Engineer: The target is a suppressor of fused domain protein from Brevibacillus: MQPQYLDAITSVLGPVSKYYGIDGGHWPPKAMVTIEKGNVTYVVTLGVSLVPQPKVEQYTETPERLRRFELAFACETHWLAKNESQLLAYISGQTSLPWSYLTFLAQGHTIPCQEISQVNNLFTSILLAKPENAPAIPFPLVAGDPVNVLWMIPITSREQQFAESNGSEQLFSKSKGGRANEWIFNGEPKFLAD

The starting minibinder is: MDEEDVEELIREILREALEEVEDEDEIEDLLEDDLEIYIEKYDDGDYVAYIAYIIGEEINAVLLVYVELDDDGEIQEIDVNLNLTKYDI

A model of the two together, with the target as the first chain:
């Protein structure tokens, strides 16, 4: 399972720069990799999708479409280099969130992130999204289920309030300069003007 | 090892863990009314993973059991991961 996951990631993003085991020695085997590609660093989890998230069947009639996920984050490399350990620990911690609180993660959900606020105080939260132009990582099906790659996009408190009031789809429609590269953090808000 | 054997194992593990935090009558109610068990087999045929949840008003439990079987269908390896949370009343 892990070699197929890693092959899927590297086939799209290139060779792994760093590899972190995040499972503590227990099944399922979980890891997180960083990949430098040009001036962007990608962070992608693998193995989280081996276990279906709880409670998805209470939300939809087609739980097989939503119950498996991996997290992805992308930023210009210089931003990550200043705060790598703190941001990687945050991402690793969110891989357990559904099972720690008996909930699920899906497109449009937001998660608080103090770690990003310490890097740039305009940003307070993470929006989980599936941008059309983001790299399509071809993770294998797991027990017949697709794996949802959820991109973690830092958002400002104003953007979070907008999403709460109007829905995440409305926030995402405000992408500056179209939808190109909104999934790559560069220190600027992606959806609403400051 | 068949699915009934696994369900009995899952219930036994959960019962033992719950005895530390609940009364015997409440344990049996949780195991009857709030237990959900998912069984997944992978295409390679070498292992089986089981996932069980208890979602009660004051208790959540997540149990993951991984069983690797040999060619004869006997257990070659087993890994059990249980997370149990009781909320303050």
């Amino acid at each position: 399972m892990q070699p197929q996951y890693l092959d899927a990631i590297t086939s799209v993003l290139g060779p792994v720069s760093k590899y972190y085991g995040i499972d503590g020695g227990h099944w399922p085997p979980k890891a997180m990799v960083t990949i430098e590609k040009g001036n962007v660093t990608y962070v992608v989890t693998l193995g989280v999708s081996l276990v279906p998230q709880p409670k998805v069947e209470q939300y939809t009639e087609t739980p097989e479409r939503l119950r498996r996920f991996e997290l992805a984050f992308a930023c210009e490399t210089h931003w990550l280099a200043k705060n790598e350990s703190q941001l990687l620990a945050y991402i690793s911690g969110q891989t357990s969130l559904p099972w720690s609180y008996l909930t699920f993660l899906a497109q449009g959900h937001t998660i608080p992130c103090q770690e990003i606020s310490q890097v740039n105080n305009l940003f307070t939260s993470i929006l989980l999204a599936k941008p059309e132009n983001a790299p399509a990582i071809p993770f294998p099906l797991v027990a017949g289920d697709p794996v949802n790659v959820l991109w973690m996009i830092p958002i400002t408190s104003r953007e979070q309030q907008f999403a709460e009031s109007n829905g995440s789809e409305q926030l995402f429609s405000k992408s500056k300069g179209g939808r190109a590269n909104e999934w790559i953090f560069n220190g600027e808000p992606k959806f609403l003007a400051d | 090892m068949d699915e009934e054997d696994v369900e009995e194992l899952i219930r036994e593990i959960l019962r033992e863990a719950l005895e530390e935090v609940e009364d015997e009558d409440e344990i049996e109610d949780l195991l009857e009314d709030d237990l959900e068990i998912y069984i997944e087999k992978y295409d390679d045929g070498d292992y089986v993973a089981y996932i069980a949840y208890i979602i009660g008003e004051e208790i959540n439990a997540v149990l993951l059991v991984y069983v690797e079987l040999d060619d004869d269908g006997e257990i070659q390896e087993i890994d059990v991961n249980l997370n149990l949370t009781k909320y303050d009343i």

Analyst: Every structure and binding effect here is a model's prediction, not a measurement.

Engineer: Do the binder substitutions E36K, I51L and D79P improve affinity?

Analyst: No, predicted affinity falls. Lys36 removes a like charge near target Glu57, but Pro79 gives up the side chain that hydrogen-bonds to target His26 and Trp27. Ile51 originally rests against target Val51 and Pro52. The variant has no reliable placement, so the cause stays open.

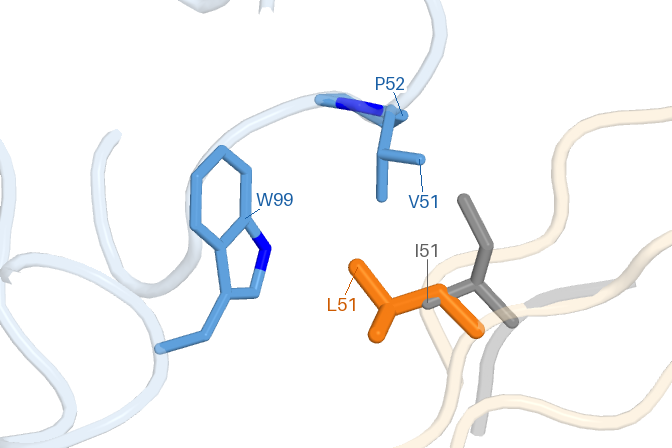
I51L by target Val51, Pro52 and Trp99, with the old side chain gray, the new orange and target residues blue. In every panel, a dashed line is a polar contact in that particular model; the text follows the consensus of the predictions, so the two can differ.

Engineer: If the starting design acquires E40K, Y66N and N81H, which way does binding move?

Analyst: Downward, the model predicts. Lys40 reverses the charge that pairs with target Arg68, and Asn66 removes a ring lying against target Trp27. Either plausibly matters more than Asn81, which only grazes the target, though the new contacts are uncertain.

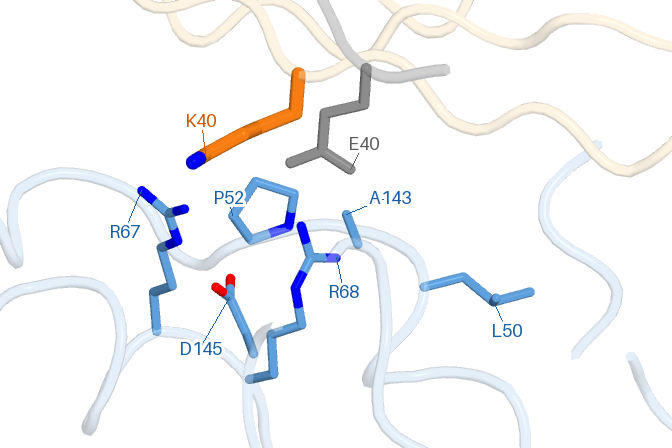
E40K near target Arg67, Arg68 and Asp145.

Engineer: Is binding lower or higher after Y66F, D79I and V80P?

Analyst: Lower in the prediction, with no dependable pose. Phe66 keeps a ring, but Ile79 cannot make aspartate's hydrogen bonds to target His26 and Trp27. Pro80, lacking a backbone NH, may also disturb the binder's fourth strand.

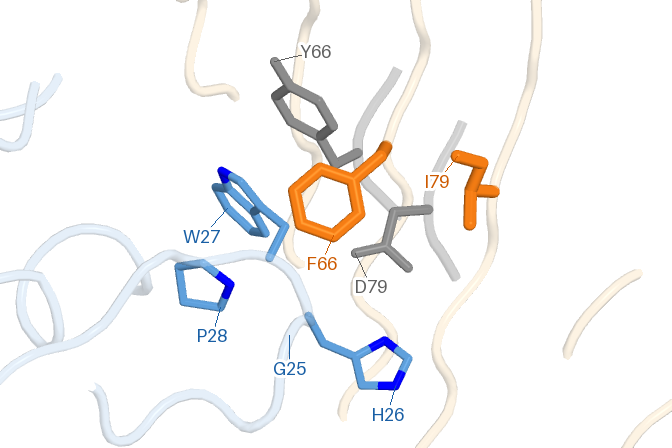
D79I and Y66F by target His26 and Trp27.

Engineer: Are Y47L, A49S, I51Q and Y53L a gain for affinity?

Analyst: No, computed affinity drops. In the binder's second strand, Ala49 meets target Trp27, Ile51 meets Val51 and Pro52, and Tyr53 hydrogen-bonds to Pro52's backbone. Making the first two polar and removing that hydroxyl may weaken the fit, but no clear pose emerges.

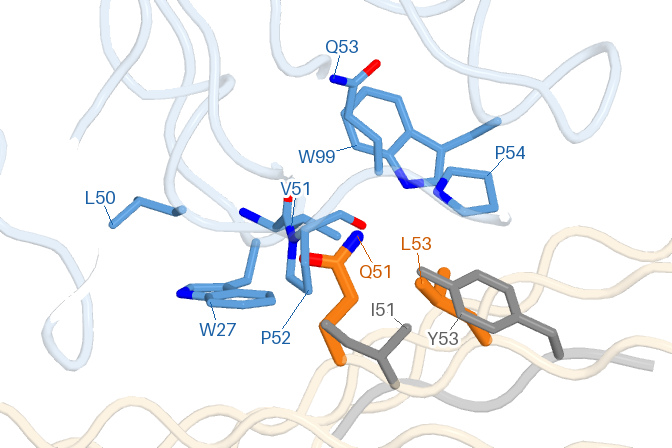
Y53L and I51Q by target Val51, Pro52 and Pro54.

Engineer: Where would Y42F, A49V, Y66F and D79N take binding?

Analyst: Downward, by prediction. Phe42 lacks the hydroxyl that bonds to target Leu50's backbone, and the other substitutions all alter partners of target Trp27. With the placement unresolved, none can be singled out.

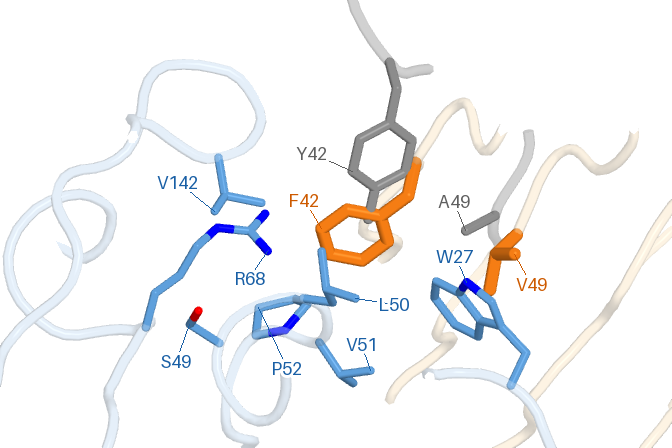
Y42F and A49V near target Trp27 and Leu50.

Engineer: Is binding stronger or weaker with E40L, N60S and V80N?

Analyst: Weaker, as modelled. Leu40 cannot form the salt bridge to target Arg68, and Ser60 shortens a side chain touching target Leu102. Both are plausible costs, although the new arrangement is uncertain.

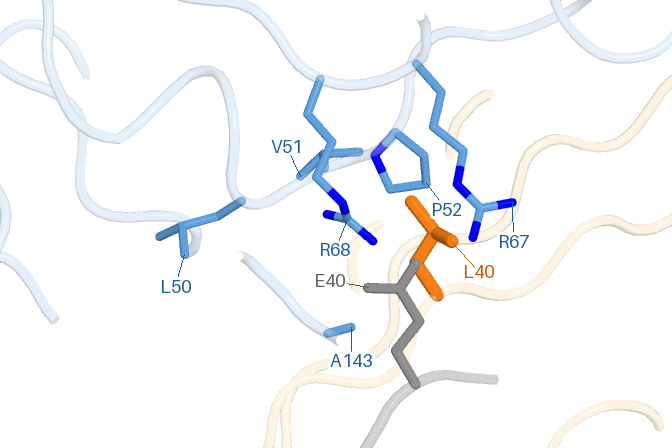
E40L near target Pro52 and Arg68.

Engineer: Do A49G, N60R and V62G raise affinity?

Analyst: No, expected affinity declines, and the start remains the working design. The glycines remove side chains touching target Trp27, Trp99 and Leu102, and may loosen the binder's strands. No trustworthy pose shows where Arg60 goes.

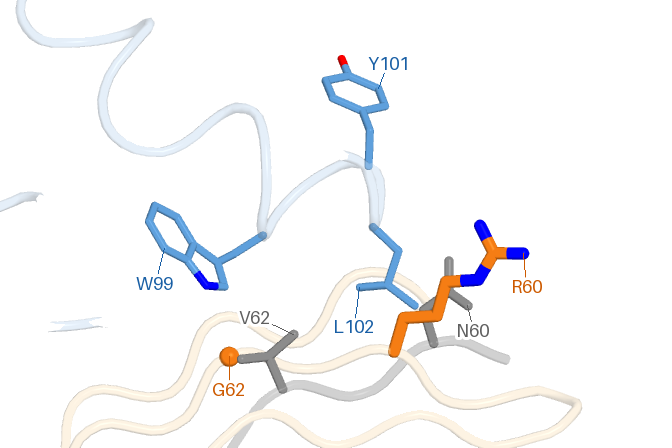
N60R and V62G by target Trp99 and Leu102.

Engineer: Suppose it acquires D2T, E36Y and V48L. Which way does binding go?

Analyst: Upward in the prediction, making this the working design. Tyr36 removes a negative charge beside target Glu57, possibly relieving repulsion. None of the new side chains holds a steady target contact, so contacts explain little more.

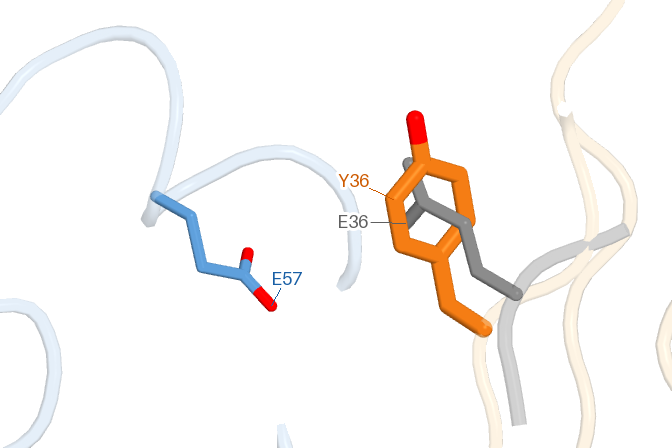
E36Y beside target Glu57.

Engineer: Is binding lower or higher after M1L, D23S and D79S?

Analyst: Far lower, the model predicts, without a settled pose. Of the replaced residues, only Asp79 steadily engages the target, at His26 and Trp27. Serine may be too short to substitute, though the loop changes could contribute.

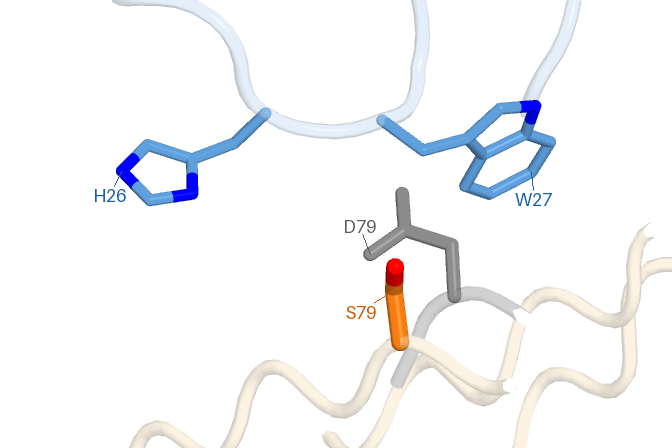
D79S by target His26 and Trp27.

Engineer: Does affinity gain from L9I, I10A, I54Q and Y87L?

Analyst: Yes, predicted affinity improves greatly, and all four carry forward. Leu87 nestles against target Tyr101, which Tyr87 only brushes. The binder also shifts: Tyr36 now meets target Pro54 and Lys55, while Tyr38 loses its hydrogen bond to target Glu57, and Ala49 and Ile51 leave target Trp27 and Pro52, respectively. The helix substitutions at 9 and 10 might act indirectly, but credit cannot be divided.

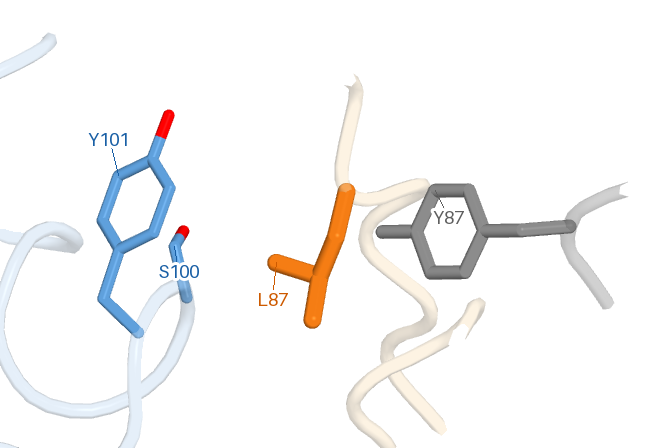
Y87L by target Ser100 and Tyr101.

Engineer: If the working design takes D46N, Y50V and D79E, where does binding move?

Analyst: Upward, as computed, and these are kept. Val50 retains only target Pro52 from tyrosine's broader contacts, and Glu79 touches target Trp27 without aspartate's hydrogen bonds. Meanwhile, binder Glu40 gains packing with target Pro52, and binder Tyr42 with Val142. Perhaps the smaller valine lets the sheet settle, despite Glu40 nearing the like-charged target Asp145.

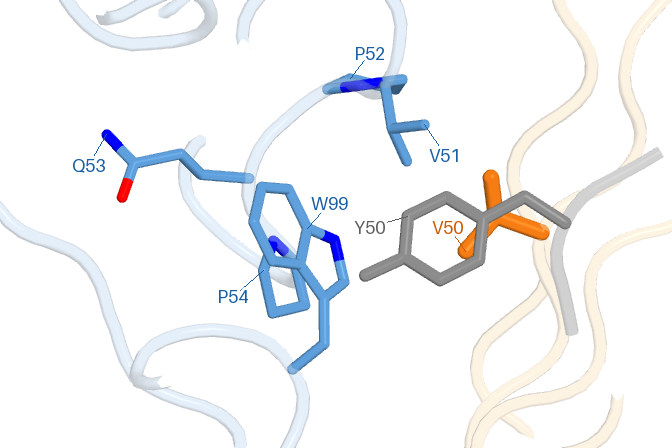
Y50V by target Val51, Pro52 and Trp99.

Engineer: Is binding higher or lower with K41E, L48M, E58K and V62F?

Analyst: Much lower in the prediction. Met48 adds contact with target Pro52 and Phe62 still meets target Trp99, but binder Tyr42 loses its hold on target Leu50 and Val142. The larger side chains may push the first strand out of position.

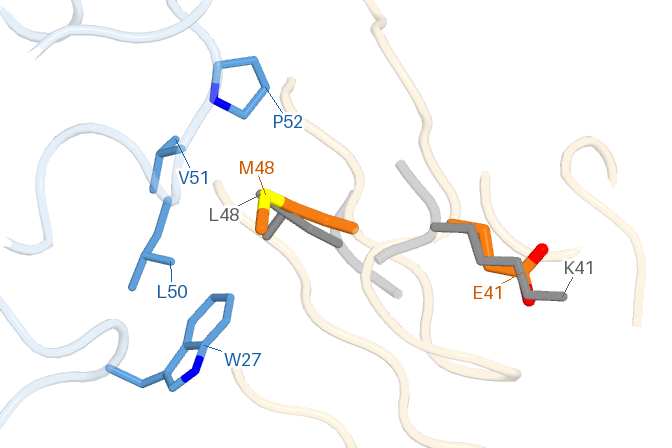
L48M and K41E with target Trp27, Val51 and Pro52.

Engineer: Do Y42F, L48M, V50A and T85D increase affinity?

Analyst: No, modelled affinity falls sharply. Phe42 keeps target Trp27 but loses Val142 and the Leu50 hydrogen bond. Asp85 abandons threonine's contacts with target Ser100 and Tyr101, and Ala50 trades target Pro52 for Trp99. Met48 keeps leucine's partners, while binder Tyr38 releases target Arg67. The lost hydrogen bonds probably contribute.

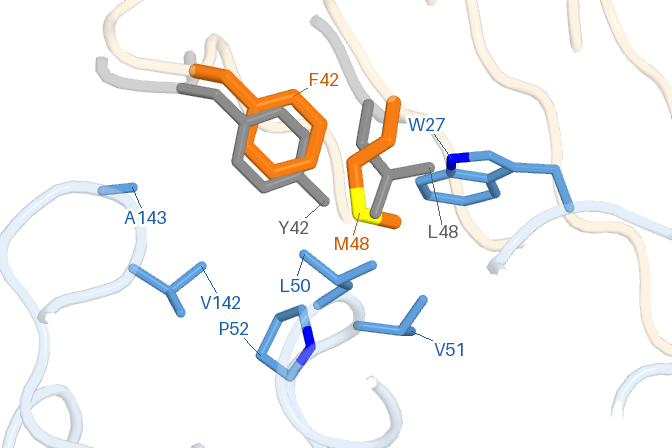
L48M and Y42F by target Trp27, Leu50 and Val142.

Engineer: Which direction would binding take with Y36E, L48V and V62P?

Analyst: Steeply downward, by prediction, with no convincing placement. Glu36 removes the ring lying along target Pro54, Lys55 and Glu57, and may restore repulsion. Val48 shortens a partner of target Trp27 and Val51, while Pro62 could distort the strand facing target Trp99.

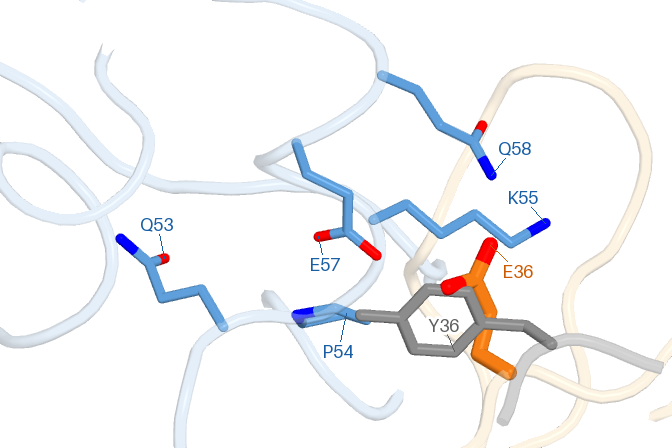
Y36E by target Pro54, Lys55 and Glu57.

Engineer: Is binding lower or higher after R11K, D33N and L64I?

Analyst: Neither; predicted binding is essentially the same, so the working design stays. Position 64 exchanges target Val51 for Trp27, plausibly an even hydrophobic trade, while 11 and 33 make no lasting target contact. Binder Leu48 gains target Pro52, and binder Thr85 loses its hydrogen bond to Ser100.

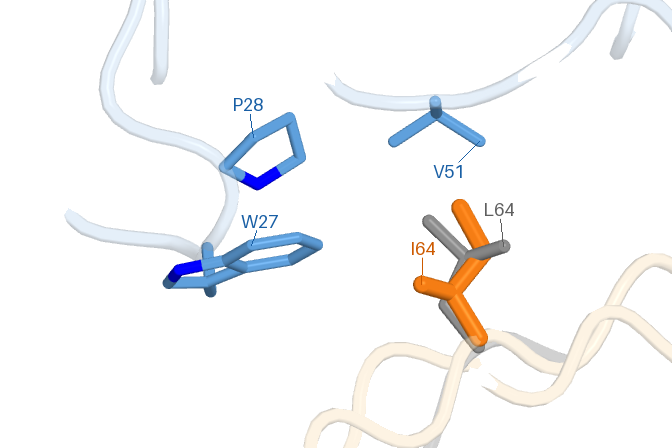
L64I by target Trp27, Pro28 and Val51.

Engineer: Which design is best overall?

Analyst: The one carrying D2T, L9I, I10A, E36Y, D46N, V48L, Y50V, I54Q, D79E and Y87L. It has a confidently modelled interface and is predicted to bind far better than the start: MTEEDVEEIAREILREALEEVEDEDEIEDLLEDDLYIYIEKYDDGNYLAVIAYQIGEEINAVLLVYVELDDDGEIQEIEVNLNLTKLDI

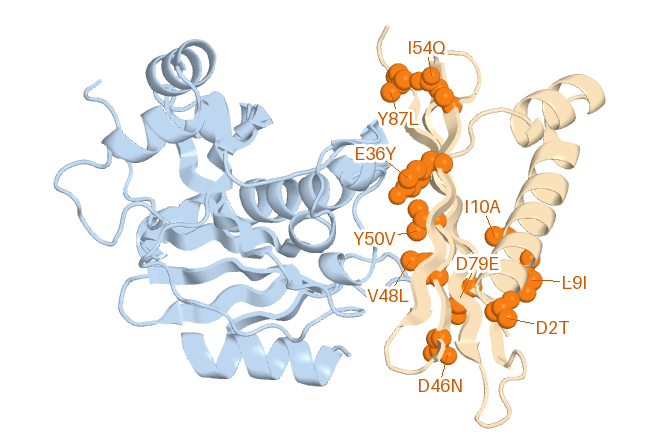
The final complex, target pale blue and binder pale orange, with side chains that differ from the start as orange spheres.

Engineer: What does this target want from a binder?

Analyst: The predictions favor a hydrophobic sheet face bordered by hydrogen bonds. On the first strand, tyrosines at 36, 38 and 42 combine packing with bonds to target Lys55 and Glu57, Arg67, and Leu50, respectively, while acidic Glu40 pairs with target Arg68.

Modest aliphatic side chains at binder 48, 50, 52, 62 and 64 cover target Trp27, Val51, Pro52, Trp99 and Leu102. Binder Tyr66, Glu79 and Asn81 also engage Trp27, while polar Asn60 and Thr85 and nonpolar Leu87 hold the target's Ser100 to Leu102 stretch.

Because the substitutions come in groups, each preference is an inference. Still, the predictions disfavor strand prolines and glycines, an acid at 36, replacing Glu40, losing Tyr42's hydroxyl, and enlarging Leu48 or Val62.